The target is a glyoxalase from Gammaproteobacteria.

Target sequence: MREQAENFVMHLLVEDVDAWHRHLSESGLTERFAVRMGDLVDQPWGMREFVLFDPSGVLWHIAQNI

Starting nanobody, numbered sequentially along the chain: QVQLVESGGGLVQAGGSLRLSCAASGRTAYIEDMGWFRQAPGKERDIVAAITENGELTYYADSVKGRFTISRDNAKNTVYLQMNSLKPEDTAVYYCNADYRDLLAPRYGNSWGQGTQVTVSS

Modelled complex:
């Protein structure tokens, strides 16, 4: 579908990005699927975020307003 | 608002190599993640490879792992696809895609290039 091709990058706004990062890091997901999760970073546009590829190749930005 | 220009496609024999380039430009746009997609005639456009803004994470479709390498040069806002050990099944139009942030109107945008043809003869 066209929506799948046009949505390769997804942006998810969360209330507690540090908790999300910790949960996903502890889940074993990266080992099971040989995928990598990025480190938390404070972006100059006022968001704290990390990124990860899911198994289908969708890149997720998981971010909190700061 | 972001323009993408692909180059490097062509005709190559099976087992050969090609290197694709895609240069991104845009006023007041921060170019983030970039990727390569391909579409064969009568097929849907599929992801081939993608790379994060800082270049530390990459993704490859299973069909190209070990043969294709994505890389980027952020000083030039350019992404590359090194394609080795090409197969007839790799024949497609290859499209560059970039995710970006518009800094004047803080929102995300996404742009596609016009595509470059890769044809692998058996």
């Amino acid at each position: 579908m066209r929506e799948q091709a046009e949505n390769f990058v997804m942006h998810l706004l969360v209330e507690d990005v540090d908790a999300w990062h910790r949960h996903l890091s502890e889940s074993g997901l990266t080992e099971r699927f040989a995928v990598r999760m990025g480190d938390l970073v404070d972006q100059p546009w006022g968001m704290r975020e990390f990124v990860l590829f899911d198994p289908s190749g969708v890149l997720w930005h998981i971010a909190q307003n700061i | 608002q972001v323009q993408l220009v692909e180059s490097g496609g062509g005709l190559v024999q099976a087992g050969g190599s090609l290197r694709l380039s895609c240069a991104a430009s845009g006023r007041t746009a921060y170019i983030e993640d970039m990727g390569w997609f391909r579409q064969a005639p009568g097929k849907e456009r599929d992801i081939v490879a993608a790379i994060t803004e800082n270049g530390e994470l990459t993704y490859y479709a299973d069909s190209v792992k070990g043969r294709f390498t994505i890389s980027r040069d952020n000083a030039k806002n350019t992404v590359y696809l090194q394609m080795n050990s090409l197969k007839p099944e790799d024949t497609a139009v290859y499209y560059c895609n970039a995710d970006y942030r518009d800094l004047l109107a803080p929102r995300y945008g996404n742009s596609w290039g016009q595509g470059t043809q890769v044809t692998v003869s058996s």

Every structure and binding outcome described here is computed rather than measured.

Is R101W worth making in the binder, whose CDR3 residue R101 rests against target W45? Probably not; binding is predicted to fall. The variant has no reliable docked pose, so its contacts cannot be read. A flexible, charged arginine may suit the target's indole ring in a way that a rigid second tryptophan cannot. The starting design remains the incumbent, the best design so far.

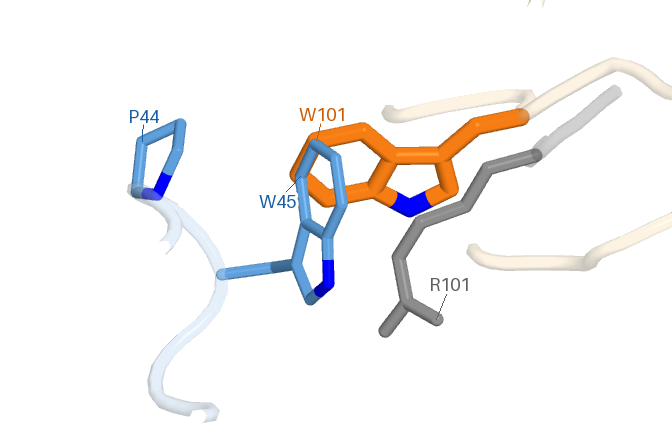
R101W is overlaid on the earlier pose near target P44 and W45, with the old side chain gray, the new one orange and target residues blue. Each close-up shows one of several predicted models, with close polar atoms joined by dashes; the description keeps to bonds found in a majority of the models.

Binder G35 in CDR1 only grazes target F8, and N110 in CDR3 only grazes target E6. Is binding preserved with G35A and N110Y? Preserved and improved, the prediction says. A35 now packs against target F8 and Y110 against target N7, although binder D99 loses its hydrogen bond to target H11. Both larger side chains plausibly fill spare room, and neither can be credited alone. This variant becomes the incumbent.

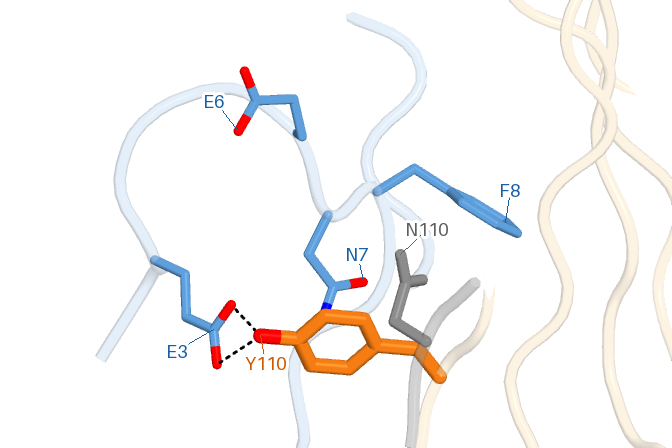
N110Y is shown with target E3, E6, N7 and F8.

Binder E53, in CDR2, makes no lasting contact with the target. Would the E53R variant bind less well than the incumbent? No, it is expected to bind about as well. R53 finds no partner either, which probably explains why reversing the charge matters so little here. Elsewhere, binder W112 gains contact with target A5 and binder T52 leaves target F53. The edit is not kept.

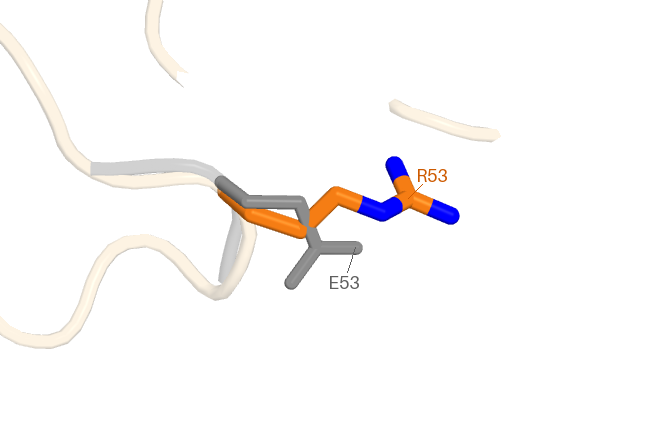
E53R is shown with no target residue close enough to draw.

What about pairing E53R with N97H, which replaces a CDR3 residue lying against target F8? Not worth it for binding; no change is expected. H97 keeps the F8 contact and R53 still has no partner. Binder Y30 reaches target P44 and binder Y108 hydrogen-bonds to target W45, but binder D33 slips off target F8. These changes may cancel out, and the incumbent stays.

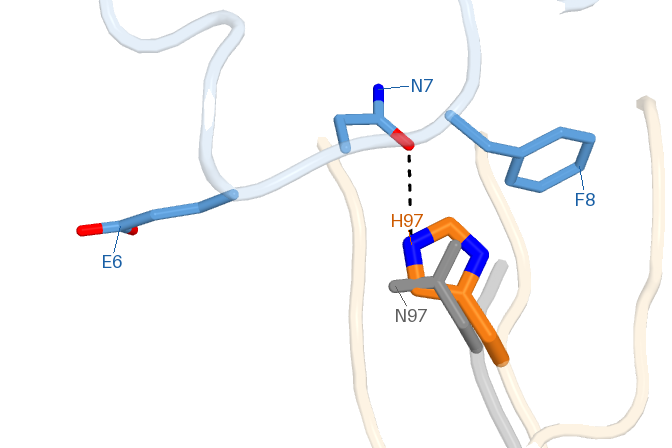
N97H is shown with target E6, N7 and F8.

In CDR2, binder A50 touches target F8 and F53, while T58 brushes target F53. In CDR3, D99 sits against target V9 and Y108 against target H11. Does binding survive A50I, T58L, D99W and Y108L? No, it is predicted to drop sharply, and no dependable pose emerges. Added bulk at 50 or 99 could crowd the interface, but the cause cannot be separated among these edits. All are discarded.

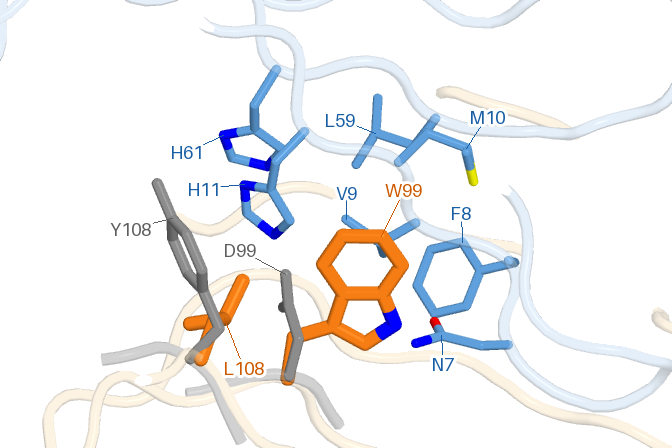
D99W and Y108L are overlaid on the earlier pose near target F8, V9, H11, L59 and H61.

Binder Y59 in CDR2 covers target F53, S56 and G57, and binder N97 touches target F8. Would a variant with Y59R and N97H bind less well than the incumbent? Yes, less well, according to the model. R59 holds F53 and G57 but gives up S56, while H97 stays on F8. The backbone of binder T58 gains a hydrogen bond to target R36, and binder D99 gains one to target H11, yet binder D33 again leaves target F8. The lost packing may outweigh the new bonds in this combination, which is set aside.

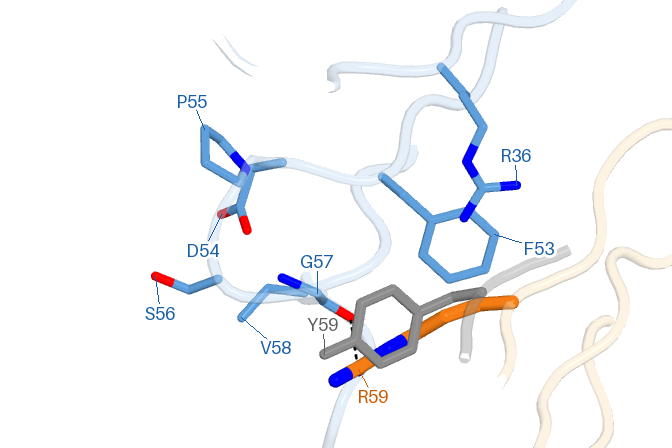
Y59R is shown with target R36, F53, S56 and G57.

Are D99E and R101S worthwhile, given that these CDR3 residues touch target V9 and W45 respectively? Probably not; weaker binding is predicted. The longer E99 keeps V9 and also packs against and hydrogen-bonds to target H11, but S101 no longer reaches W45. Binder E56 also loses its hold on target G38 and D39. Together with R101W, this suggests that the arginine is useful, though D99E may share the blame. The incumbent stands.

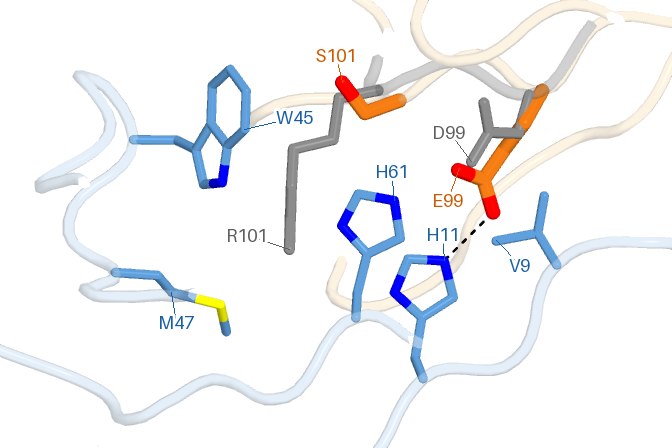
D99E and R101S are shown with target V9, H11, W45 and H61.

Is binding preserved with Y59P and Y108F, which replace the binder tyrosine on target F53, S56 and G57 and the one on target H11? No, predicted binding is reduced, and the model cannot place the variant with confidence. Proline removes a broad side chain and constrains the backbone, so it is a likelier cause than the loss of a hydroxyl at 108, though neither is tested alone. Neither is kept.

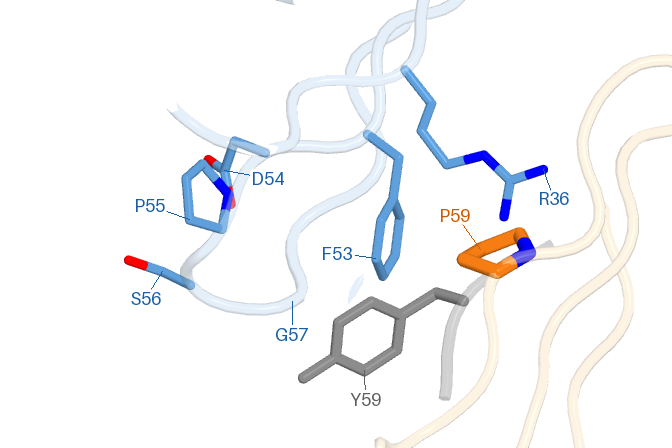
Y59P is shown with target R36, F53, S56 and G57.

Binder E32 in CDR1 leans on target W45 but lies near the like-charged target E49, and binder Y108 touches target H11. Would E32T with Y108T bind less well than the incumbent? No, about as well in the prediction. T32 keeps W45 without the charge conflict, and T108 still touches H11. Position 108 may not need a ring, or a gain at one site may hide a loss at the other. The incumbent is unchanged.

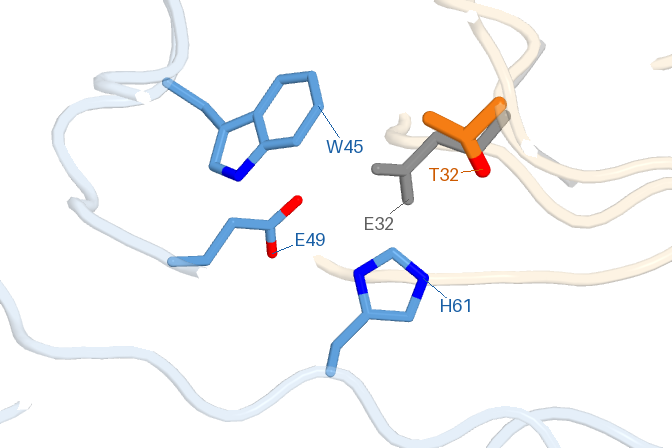
E32T is shown with target W45, E49 and H61.

In the binder's CDR2, T52 packs against target F53 and L59, and Y59 against target F53, S56 and G57. Is it worth trying T52N with Y59D? Probably not; a large fall in binding is predicted, with no trustworthy pose. Both edits put strongly polar groups against a largely hydrophobic patch, where shedding their bound water would likely be costly. Both are dropped.

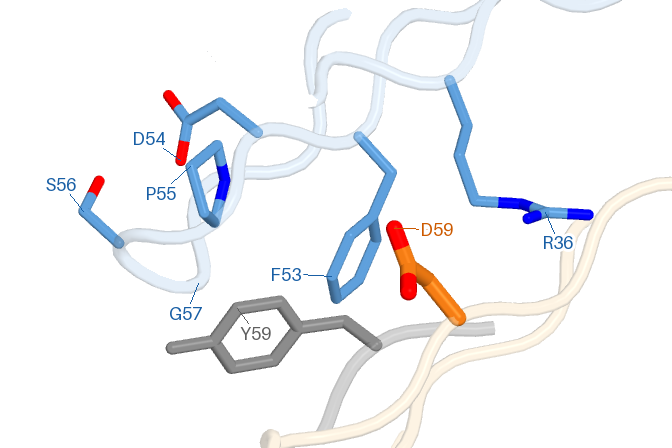
Y59D is shown with target R36, F53, S56 and G57.

Binder A35 touches target F8, while binder T58 makes only glancing contact with target F53. Does binding hold up with A35F and T58D? It holds and is predicted to improve. The pose shifts: F35 packs against target V9, and D58 forms a salt bridge and a backbone hydrogen bond with target R36. Binder Y30 reaches target P44, and binder E53 hydrogen-bonds to target Q43 while drawing near the like-charged target E49. Binder D33 and A50 leave target F8, and binder Y59 leaves target S56. The ring, the charge pair or the new seating could account for the gain. This is the new incumbent.

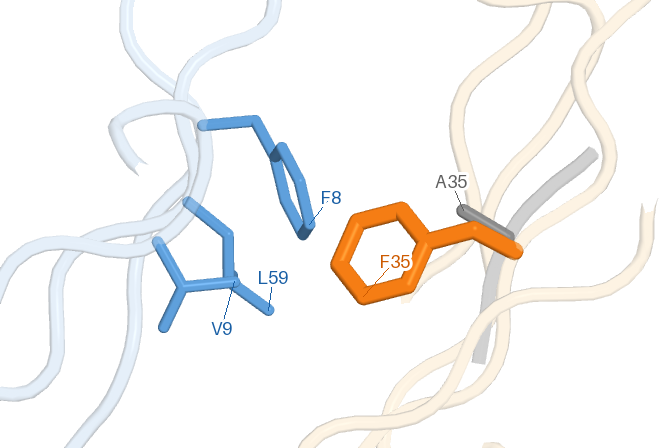
A35F is shown with target F8, V9 and L59.

Binder E32 still lies on target W45 near E49, and binder D33 touches target L59 and hydrogen-bonds to target H61. In CDR3, N97 now has no steady partner and Y110 touches target V9. Would E32D, D33S, N97S and Y110F give a weaker binder? Yes, the model expects so. D32 loses W45 but keeps the charge conflict, and S33 loses the H61 bond and nearly all contact with L59. S97 stays unengaged, while F110 touches target A5 and V9. Binder D99 picks up H61, but contacts with target P44 and Q43 disappear. Shortening the CDR1 side chains plausibly costs more than is recovered. None is retained.

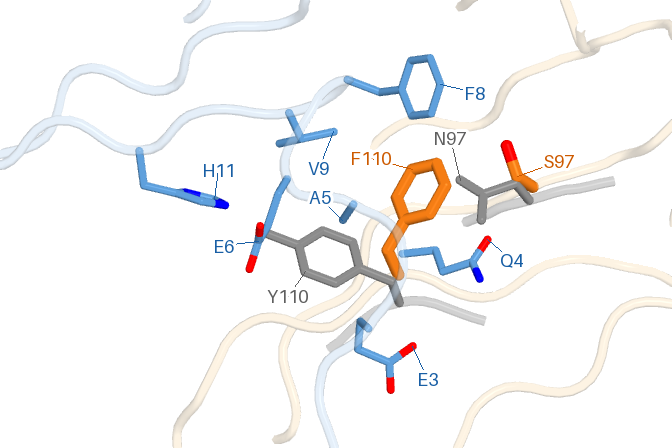
Y110F and N97S are shown with target A5, E6, F8 and V9.

Are E32G, F35G, D99N and Y110G worth making, when binder E32 touches target W45 and the other three all touch target V9? Probably not; binding is predicted to fall steeply. The pose moves, G32 and G35 have no lasting contacts, N99 only skims V9, and G110 only skims target Q4. Binder A50 regains target F8, but binder E53 loses its bond to target Q43. The glycines probably strip away too much packing, and the effect of D99N cannot be judged. The incumbent remains.

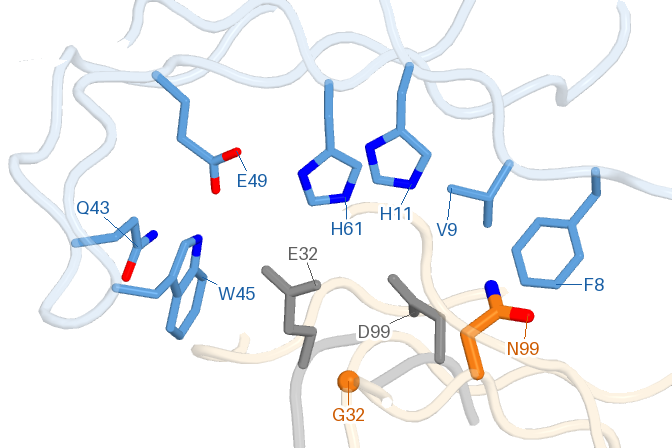
E32G and D99N are shown with target V9, H11, W45 and E49.

Binder E32, on target W45, and binder E53, bonded to target Q43, both sit near target E49. Binder D58 pairs with target R36, and binder D99 touches target V9. Is binding preserved with E32L, E53R, D58T and D99N? Yes, and a gain is predicted. L32 and R53 both pack against W45, and neither repels E49. T58 loses the salt bridge but keeps the backbone bond, and N99 barely reaches V9. Binder W112 gains target F8 as binder Y110 leaves V9. Trading two acids for better cover of W45 is a plausible reason, though no edit is isolated. E53R was neutral earlier, when that position was out of contact. All four edits enter the incumbent.

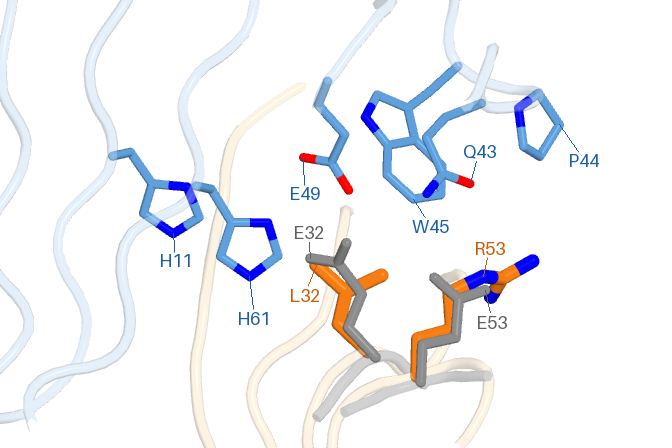
E32L and E53R are shown with target Q43, W45 and E49.

Would R53Q, replacing the binder arginine that lies on target W45, bind less well than the incumbent? No, about as well, by the computed result. Q53 exchanges that packing for a hydrogen bond to target Q43, and binder W112 leaves target F8. A positive charge therefore seems unnecessary here, since a neutral polar side chain serves too. The incumbent keeps R53.

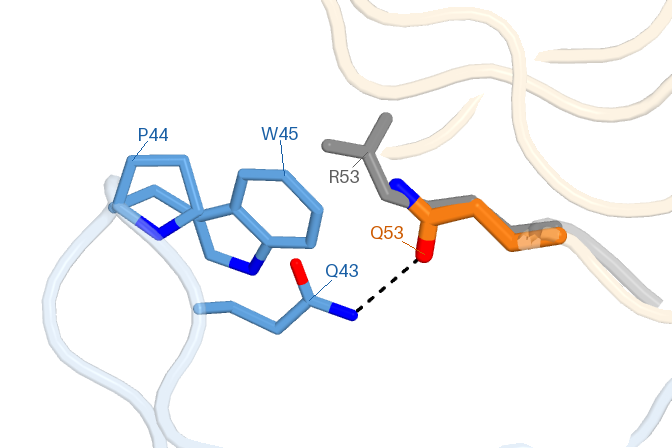
R53Q is shown with target Q43, P44 and W45.

Binder F35 now touches target F8 and V9, and binder R53 target W45. In CDR2, E56 rests on target G38 and bonds to the backbone of target D39 despite their like charges, while L57 contacts target R36, M37, V51 and F53. Are F35W, R53G, E56Q and L57W worth it? Probably not; much weaker binding is predicted. W35 adds target L59, and W57 swaps V51 for G38, but G53 and Q56 lose their contacts. Binder N99 and Y110 regain target V9. The extra packing apparently fails to replace the lost anchors, or the tryptophans fit poorly. The edits are discarded.

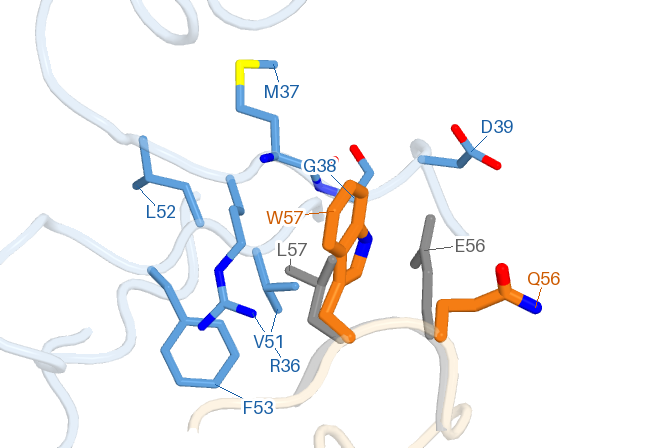
L57W and E56Q are shown with target R36, M37, G38, D39, V51 and F53.

Binder Y30 in CDR1 covers target P44 and W45, F35 covers target F8 and V9, Y59 covers target F53 and G57, and R101 touches target W45. Is binding maintained with Y30I, F35Y, Y59F and R101D? No, it is greatly reduced in the prediction, and no pose is reliable. Changing two partners of W45 at once may be responsible, but there are no contacts to confirm it. The incumbent carries on.

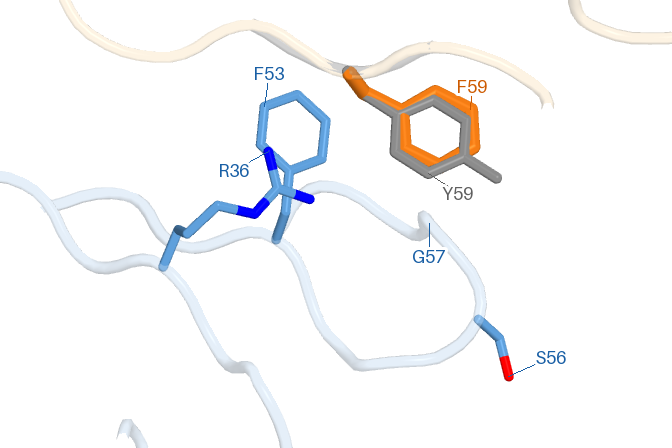
Y59F is overlaid on the earlier pose near target R36, F53, S56 and G57.

Would Y59R alone, replacing the binder tyrosine on target F53 and G57, bind less well than the incumbent? No, it is predicted to bind better. R59 keeps both contacts and adds a hydrogen bond to the G57 backbone, although binder T52 leaves target F53. Arginine's long stem can pack while its tip donates the bond, which likely explains the gain. The same edit fared worse alongside N97H on an earlier incumbent, where it made no such bond, so context appears to matter. The edit is kept.

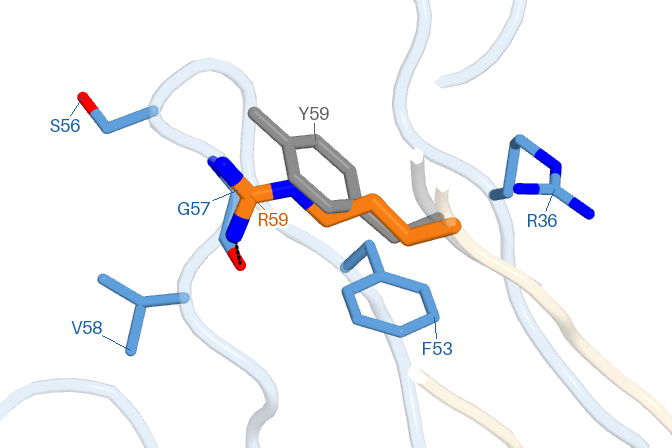
Y59R is shown with target R36, F53, S56, G57 and V58.

This variant is the best overall, with a confidently modelled interface and far better predicted binding than the start. It carries E32L, G35F, E53R, Y59R, D99N and N110Y.

Final sequence: QVQLVESGGGLVQAGGSLRLSCAASGRTAYILDMFWFRQAPGKERDIVAAITRNGELTRYADSVKGRFTISRDNAKNTVYLQMNSLKPEDTAVYYCNANYRDLLAPRYGYSWGQGTQVTVSS

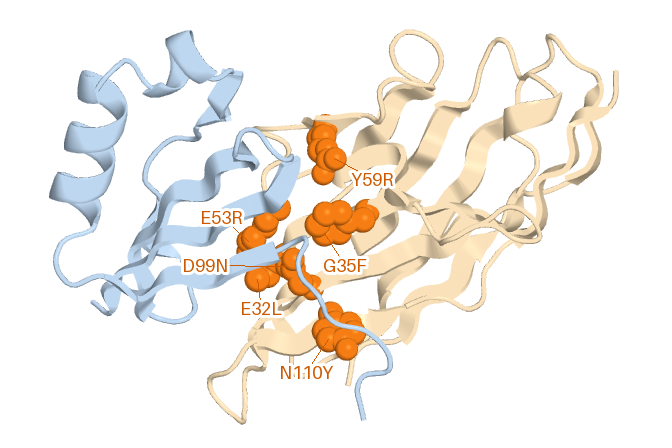
The final complex shows the target in pale blue, the binder in pale orange and the side chains that differ from the start as orange spheres.

The predictions favor a binder that covers three patches of this target, though most individual preferences are inferred from grouped edits. Around target W45, they favor aromatic Y30, hydrophobic L32, R101, and an arginine or glutamine at 53 that can reach target Q43. At target F8 and V9, they favor phenylalanine at binder 35, supported on F8 by framework F37 and CDR3 N97. Nearby, binder D33 bonds to target H61, and either tyrosine or threonine at 108 can meet target H11. Around target F53, they favor compact A50 and T52, hydrophobic L57, and an arginine at 59 that bonds to the target G57 backbone. Binder E56 and the backbone at 58 secure this edge through target D39 and R36, with no apparent need for a salt bridge.

The predictions lean against acids near target E49, proline or aspartate at binder 59, replacing R101, and cutting contact residues back to glycine. Every variant that introduced a tryptophan also fared worse, so the model appears to reward side chains that fit their patch over sheer bulk.